# A minibinder against the clostridial protein SAMN02745178_01131

## The starting interface

The starting design was a 77-residue minibinder set against a largely helical face of UPF0102 protein SAMN02745178_01131, from Clostridia. All structures were computed, and all binding outcomes were judged from those models rather than measured.

Target sequence: MTDVGRTGEAVAAKYYQQRGWLLLNHNYRTRLGELDLILYKENTLVFAEVKTRTGAMLDRPAAAVDARKQNRLILAAQQYLQHSPYRDAAIRFDVVEVTPAARGWQVHCIPGAFEC

Starting binder: QFRLSDRFRIVRSEREREPEDDDDYTYIVRAIVERRDGTIQRFRNPLVLDREDLEGDDLDILILLYLNLVIYLKLRR

Computed backbone of the complex, before any changes:
Amino acid sequence: MTDVGRTGEAVAAKYYQQRGWLLLNHNYRTRLGELDLILYKENTLVFAEVKTRTGAMLDRPAAAVDARKQNRLILAAQQYLQHSPYRDAAIRFDVVEVTPAARGWQVHCIPGAFEC
Amino acid sequence: QFRLSDRFRIVRSEREREPEDDDDYTYIVRAIVERRDGTIQRFRNPLVLDREDLEGDDLDILILLYLNLVIYLKLRR
Repeated sequence: MTDVGRTGEAVAAKYYQQRGWLLLNHNYRTRLGELDLILYKENTLVFAEVKTRTGAMLDRPAAAVDARKQNRLILAAQQYLQHSPYRDAAIRFDVVEVTPAARGWQVHCIPGAFEC
Repeated sequence: QFRLSDRFRIVRSEREREPEDDDDYTYIVRAIVERRDGTIQRFRNPLVLDREDLEGDDLDILILLYLNLVIYLKLRR
């Protein structure tokens, strides 16, 4: 993971924590995929995919999560859920875009993105 | 019982591999789902895997895990 990517994930995690979400895990890895952030609040479990976009990356359209990436996220989430004490919570997948601002970073959260 | 079976159950599932020219294996996975109110719904979804994804795992198990969460996400709306 690059320093920029690590910074974006920390920024995204702080964004959620300031809004009352508990960070249960980060960079949860399986053979089939990786979950960037795993968050919990009020019987809702969120798997957040963090996209850090800088410089030339802003020339590309904000892409939907492609089918392979969505498959990997879903299967990794299922692996996590098998042994989680929160497995009965409501499930949501979020995309969090982190971009440069004049001072620091700008966060744009898309709740319930790419679920189907 | 699995979470998804409390809201619906998968009555039948099938898979068909699509022709593919890469290392990727694209399957069209289909499910017939009965909801708690008796409504029958059909789902048809792509599932893209590569050889590494299939290493050590049963394809049918991966399909069921995928379908259970995908269908949950579609029906919770």

The binder's second helix laid L65, Y66, L69, V70, Y72 and L73 across target N71, I74, Q78, I91 and F93. On its third strand, L47 and V48 met target N71 and R68. Binder D24, D50, D53 and D57 formed salt bridges with a basic patch made of target R31, R68 and R72.

Each variant was built from, and compared with, the best design so far, called the incumbent. All swaps were in the binder.

## The basic patch and target Q78

R3D/D50Y in the binder was predicted to weaken binding greatly. Binder R3, in the N-terminal loop, had hydrogen-bonded to the backbone of target R87 and A89 and rested on target I91, while loop residue D50 had paired with target R68. The variant could not be placed reliably. Reversing one charge and removing the other plausibly undid these polar links, though neither swap was tested alone.

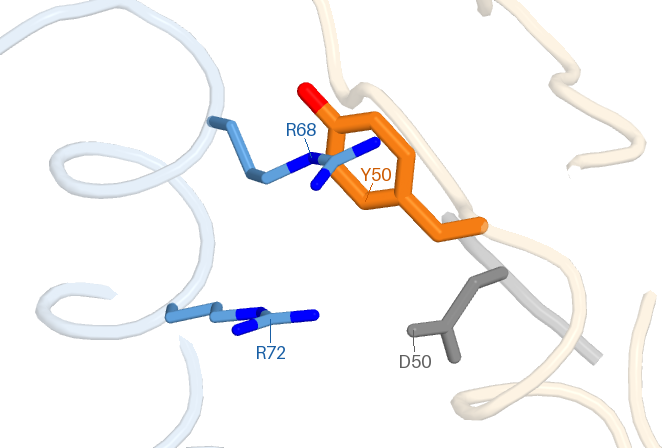
Binder D50Y near target R68 and R72, with the old side chain gray, the new one orange and target residues blue. The close-ups each come from a single predicted structure, whose polar contacts are dashed; the text follows the consensus of the predictions, so the two can differ.

With P46R/N68D, predicted affinity was raised above the incumbent's. On the binder's second helix, N68 had only grazed target Q78, whereas aspartate hydrogen-bonded to it. Binder position 46, on the third strand, merely brushed target N71 before and after. A carboxylate is a good acceptor for a glutamine amide, so the new bond may explain the gain, despite a lost backbone bond from binder D53 to target R31. Both swaps were carried forward.

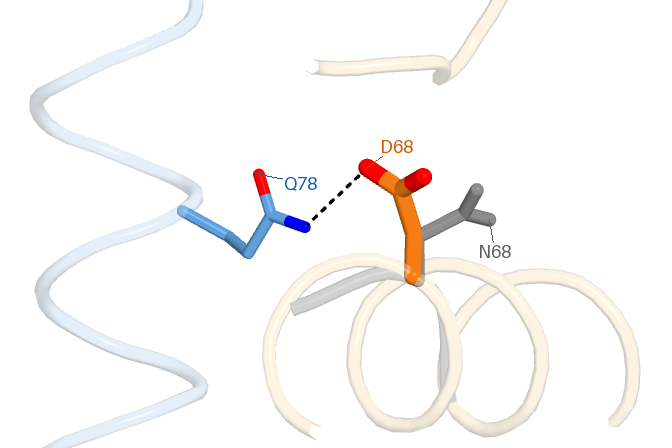
Binder N68D beside target Q78.

When the binder carried D57W/D68H, its modelled affinity fell sharply. Binder loop position 57 traded a salt bridge with target R31 for packing against target L32, and histidine at 68 gave up the hydrogen bond to target Q78. Binder R76 also let go of target E115, although binder K74 gained a bond to the backbone of target C116. The new contacts apparently could not repay the polar losses.

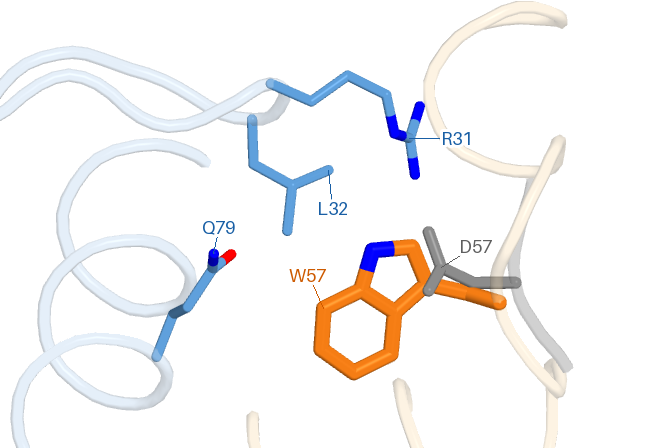
Binder D57W with target R31, L32 and Q79.

## The second helix over target N71 and I74

Engineered into the incumbent, Y66A/V70Y loosened predicted binding severely. Binder Y66 had hydrogen-bonded to target N71 and lain against both it and target I74, which binder V70 also touched. No dependable pose emerged. Alanine may have left a hollow in this packing, and tyrosine may have crowded a space that suited valine.

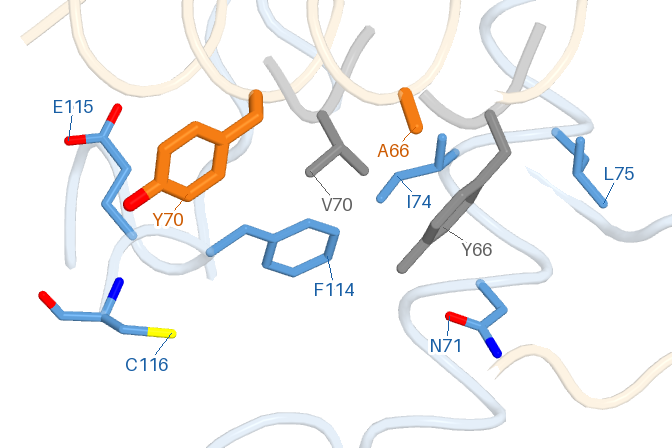
Binder Y66A/V70Y laid onto the earlier design's pose, with target N71, I74, L75 and F114 to C116.

With D57Q/Y66F, recognition of the target was expected to continue about unaltered, and the incumbent stayed. Phenylalanine kept the packing on target N71 and I74 but lacked the hydrogen bond to N71. Glutamine at binder 57 lost the salt bridge to target R31 and found no lasting partner. This suggested that neither the tyrosine hydroxyl nor that bridge was essential.

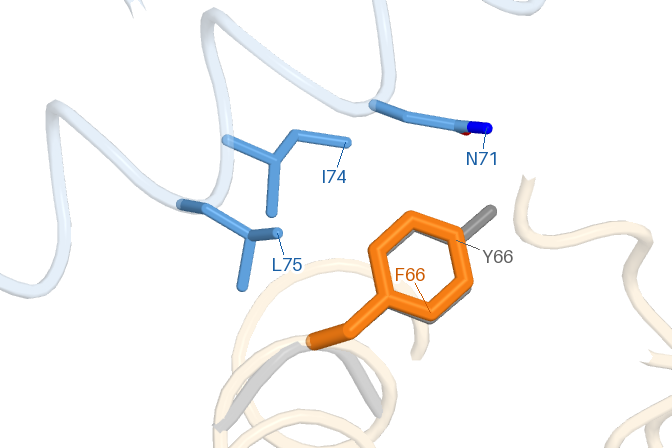
Binder Y66F with target N71, I74 and L75.

## Around target L32 and the binder's third strand

The D53L/L65R variant's affinity was estimated to be far higher than the incumbent's. On the binder's first helix, leucine at 53 kept contact with target L32 and packed against target R72 in place of a salt bridge. On the second helix, arginine at 65 hydrogen-bonded to target Q78 through its side chain, where leucine had used its backbone.

Elsewhere, the backbone of binder F2 bonded to target Q78 and Q82, and binder L4 met target Q82, while binder E52 released target R31 and binder Y66 left target N71. Leucine plausibly suited the nonpolar surface offered by target L32 and the stem of R72, but the credit belonged to the pair. Both swaps were kept.

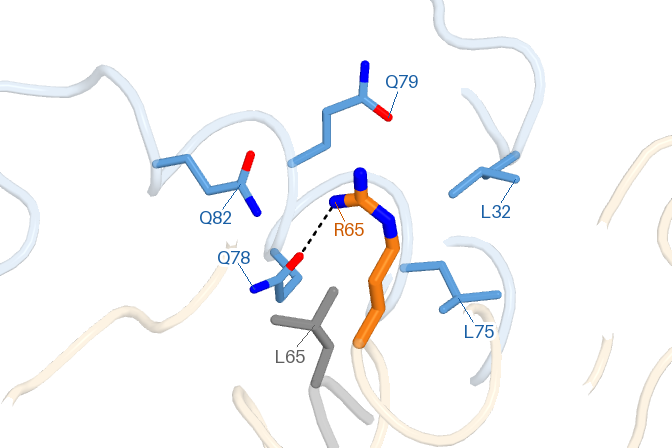
Binder L65R among target L32, L75, Q78, Q79 and Q82.

V48I/L69P in the binder weakened computed binding drastically. Binder V48 had sat against target A67 and R68, its backbone bonded to target N71, and binder L69 had nestled among target I74, A77 and Q78. The variant had no trustworthy placement. Proline lacks the amide hydrogen that a helix needs, making it the likelier culprit, although the larger isoleucine could have contributed.

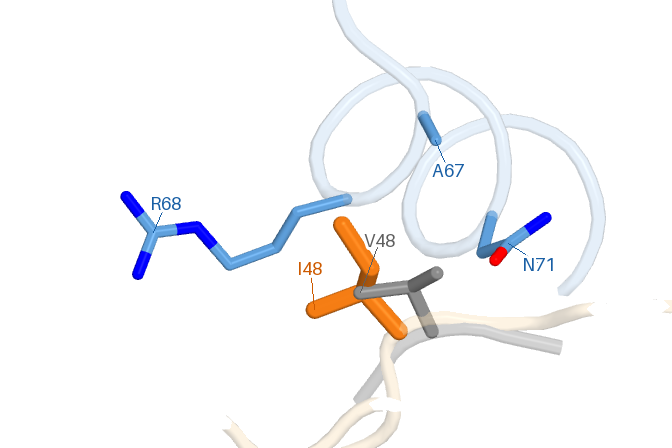
Binder V48I laid onto the earlier design's pose, with target A67, R68 and N71.

For D57F/K74R, predicted affinity was raised relative to the incumbent. Phenylalanine at binder 57 replaced the salt bridge to target R31 with packing on target R31 and L32, and binder L62 withdrew from the latter. Arginine at 74, on the second helix, bonded to the backbone of target C116 just as lysine had. The ring's packing seemed the likelier benefit. Tryptophan had also reached target L32, but it was bulkier and had come with D68H in an earlier background. D57F/K74R became the incumbent.

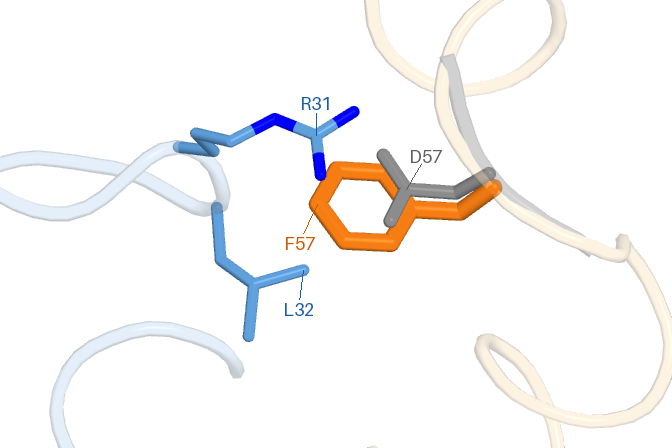
Binder D57F beside target R31 and L32.

When the binder carried L47D/L53N, its expected affinity fell steeply. Binder L47, on the third strand, had leaned on target N71, and binder L53 on target L32 and R72. Modelling gave no reliable pose from which to read new contacts. Both swaps replaced a hydrophobic side chain with a polar one, which probably undermined the packing.

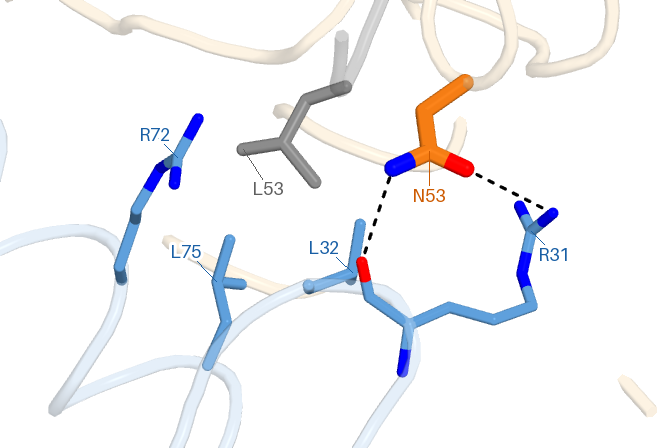
Binder L53N with target R31, L32, R72 and L75.

## The binder's N-terminal loop and target Q78 to Q82

Introduced into the incumbent, L4F/R65A roughly preserved predicted binding and was not adopted. Alanine at binder 65 lost the hydrogen bond to target Q78 and the packing on target L32, only skimming target L75 and Q78. Phenylalanine at binder 4 kept leucine's contacts with target L81 and Q82 and added target Q78 and R87. Among other shifts, binder R7 paired with target D88 as binder Y72 lost its bond there. Gains near the N-terminus may have offset the missing arginine.

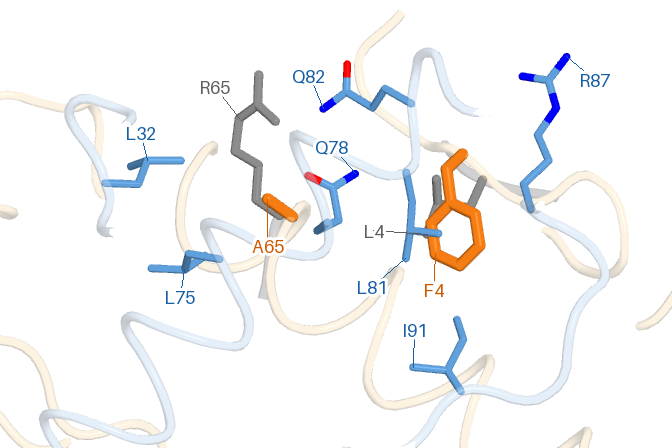
Binder L4F/R65A with target L32, L75, Q78, L81, Q82 and R87.

## The first helix and the target's arginines

With D24L/L53F, recognition of the target was predicted to deteriorate. Binder loop position 24 went from a salt bridge with target R68 to simple packing. Phenylalanine at 53 still touched target L32 and R72, but binder E52 lost its salt bridge to target R72 and binder V48 left target A67. The missing charge, the ring's bulk or both could have been responsible.

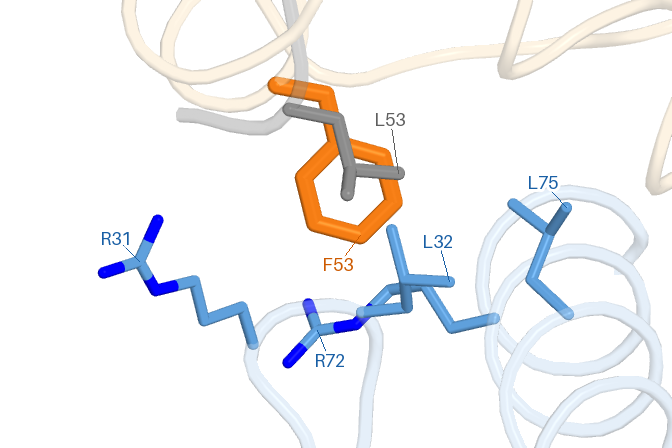
Binder L53F with target R31, L32, R72 and L75.

The L53Y/R65K variant's affinity was estimated to be lower than the incumbent's. Tyrosine kept the packing on target L32 and R72 and added a hydrogen bond to the L32 backbone, while binder R77 gained a salt bridge to target E115. Lysine at binder 65 still lay against target Q78 but no longer bonded to it or reached target L32. Positive charge alone may not have replaced arginine's reach, or the ring may have fitted less well than leucine.

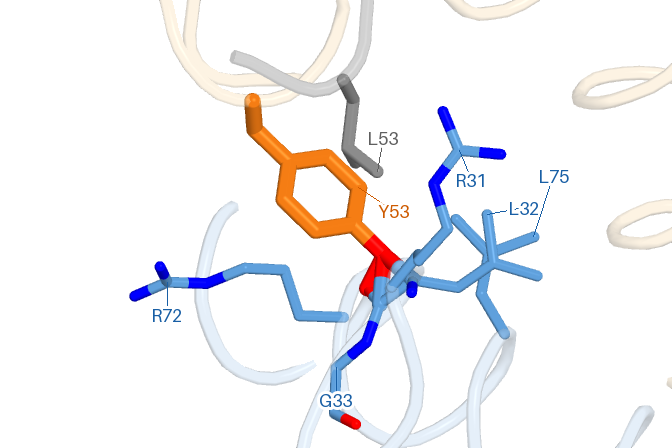
Binder L53Y with target R31, L32, G33, R72 and L75.

L53D/F57D in the binder, restoring two starting residues, was predicted to weaken binding. Binder D53 regained its salt bridge to target R72, but binder E52 lost its own. Binder D57 hardly reached target R31 and L32, and the backbone bond from binder G56 to target R31 disappeared. Despite its arginines, this patch appeared to favor nonpolar cover over additional acids.

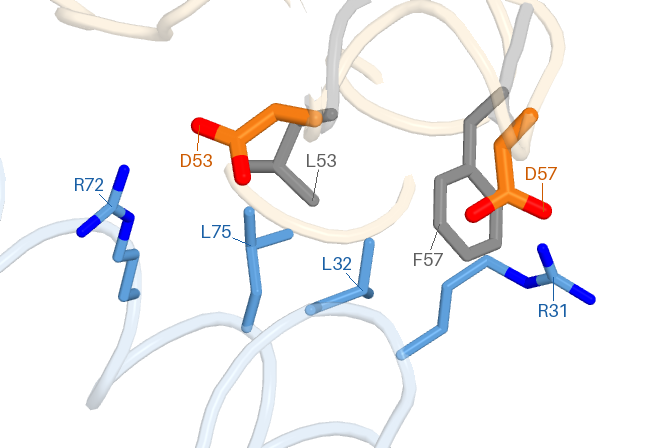
Binder L53D/F57D with target R31, L32, R72 and L75.

With V48A/F57K, modelled affinity was lowered. Alanine retained the contacts with target A67, R68 and N71, and lysine still lay along target R31 and L32. Binder G56 lost its backbone bond to target R31, while binder L4 gained contact with target Q78. These contacts explained little, though alanine buries less surface and lysine may have been repelled by target R31.

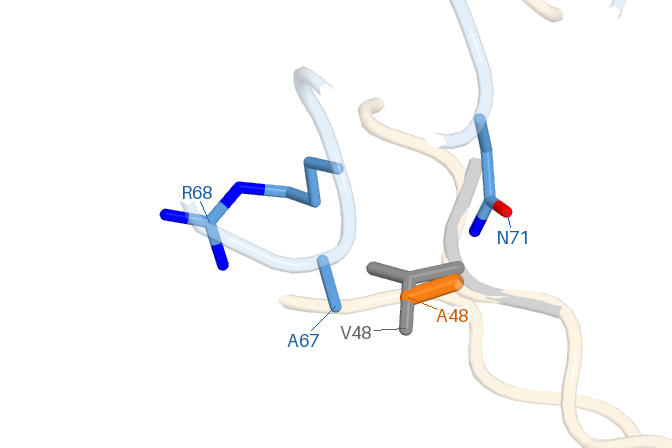
Binder V48A with target A67, R68 and N71.

## The binder's ends and the flanks of target L32

When the binder carried Q1H/R76M, its computed affinity dropped a long way. In the incumbent, binder R76, at the end of the second helix, had hydrogen-bonded to the backbone of target R87, D88 and A89, whereas binder Q1 had only brushed target Q82. Neither replacement held a steady contact. Some new packing appeared elsewhere, but binder F2 lost its bond to target Q78 and binder L4 left target Q82. Methionine's side chain cannot donate hydrogen bonds to backbone carbonyls, which was probably the larger problem.

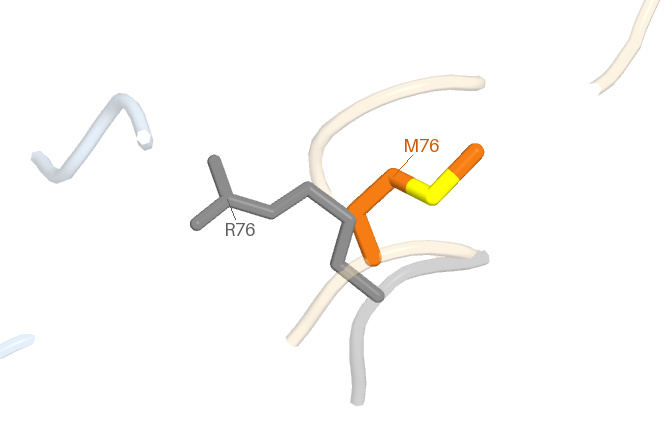
Binder R76M, with the old binder laid onto the new pose and no target residue near enough to draw.

Built into the incumbent, L53F/R65A loosened predicted binding greatly. Phenylalanine touched target L32 but no longer R72, and alanine gave up the hold on target L32 and Q78. As in the other L53F variant, binder E52 and V48 lost target R72 and A67 respectively, hinting that the ring disturbed its neighbours. Binder F2 also lost its bond to target Q78. R65A had been tolerated alongside L4F, but here nothing seemed to compensate.

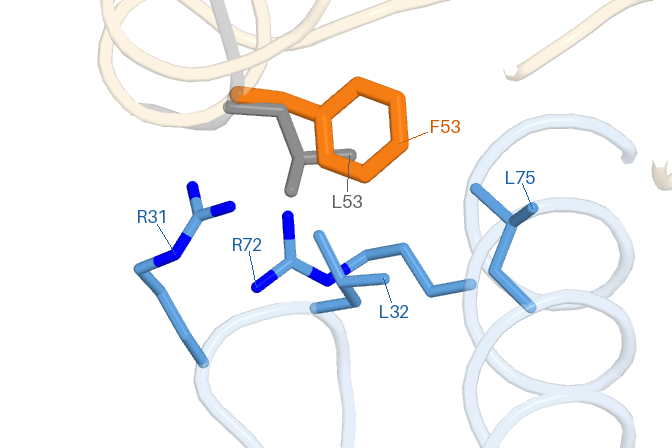
Binder L53F among target R31, L32, R72 and L75.

## The whole interface

The best design overall was the D57F/K74R variant, which also carried P46R/N68D and D53L/L65R. It was predicted to bind far better than the start, and its interface was modelled with confidence.

Final binder: QFRLSDRFRIVRSEREREPEDDDDYTYIVRAIVERRDGTIQRFRNRLVLDRELLEGFDLDILILRYLDLVIYLRLRR

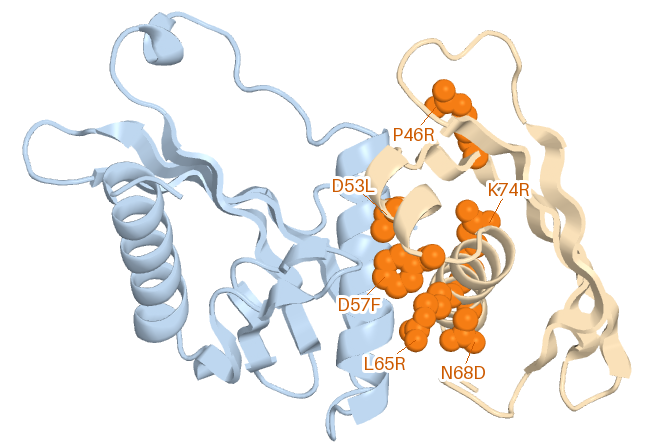
The final complex, with the target pale blue, the binder pale orange and side chains that differ from the start as orange spheres.

Because swaps came in pairs, preferences at single positions remained inferences. Around target R31, L32 and R72, the predictions favored hydrophobic side chains of fitting size: leucine at binder 53 and phenylalanine at 57. Acids at binder 24, 50 and 52 complemented target R68 and R72, while nonpolar L47 and V48 held the third strand against target A67, R68 and N71.

Along the binder's second helix, the favored arrangement placed an aromatic ring at 66 and leucine at 69 over target I74, with a compact valine at 70. Arginine at 65 and aspartate at 68 hydrogen-bonded to target Q78, and arginines at 74 and 76 to the target's backbone. Binder F2 and L4 added packing around target L81 and Q82.

The predictions disfavored variants with proline inside that helix, alanine at 66 together with tyrosine at 70, aromatic or small polar residues at 53, or charge at 57. They also disfavored those that removed the acids at 24, 50 or 68, or the hydrogen-bonding arginine at 76.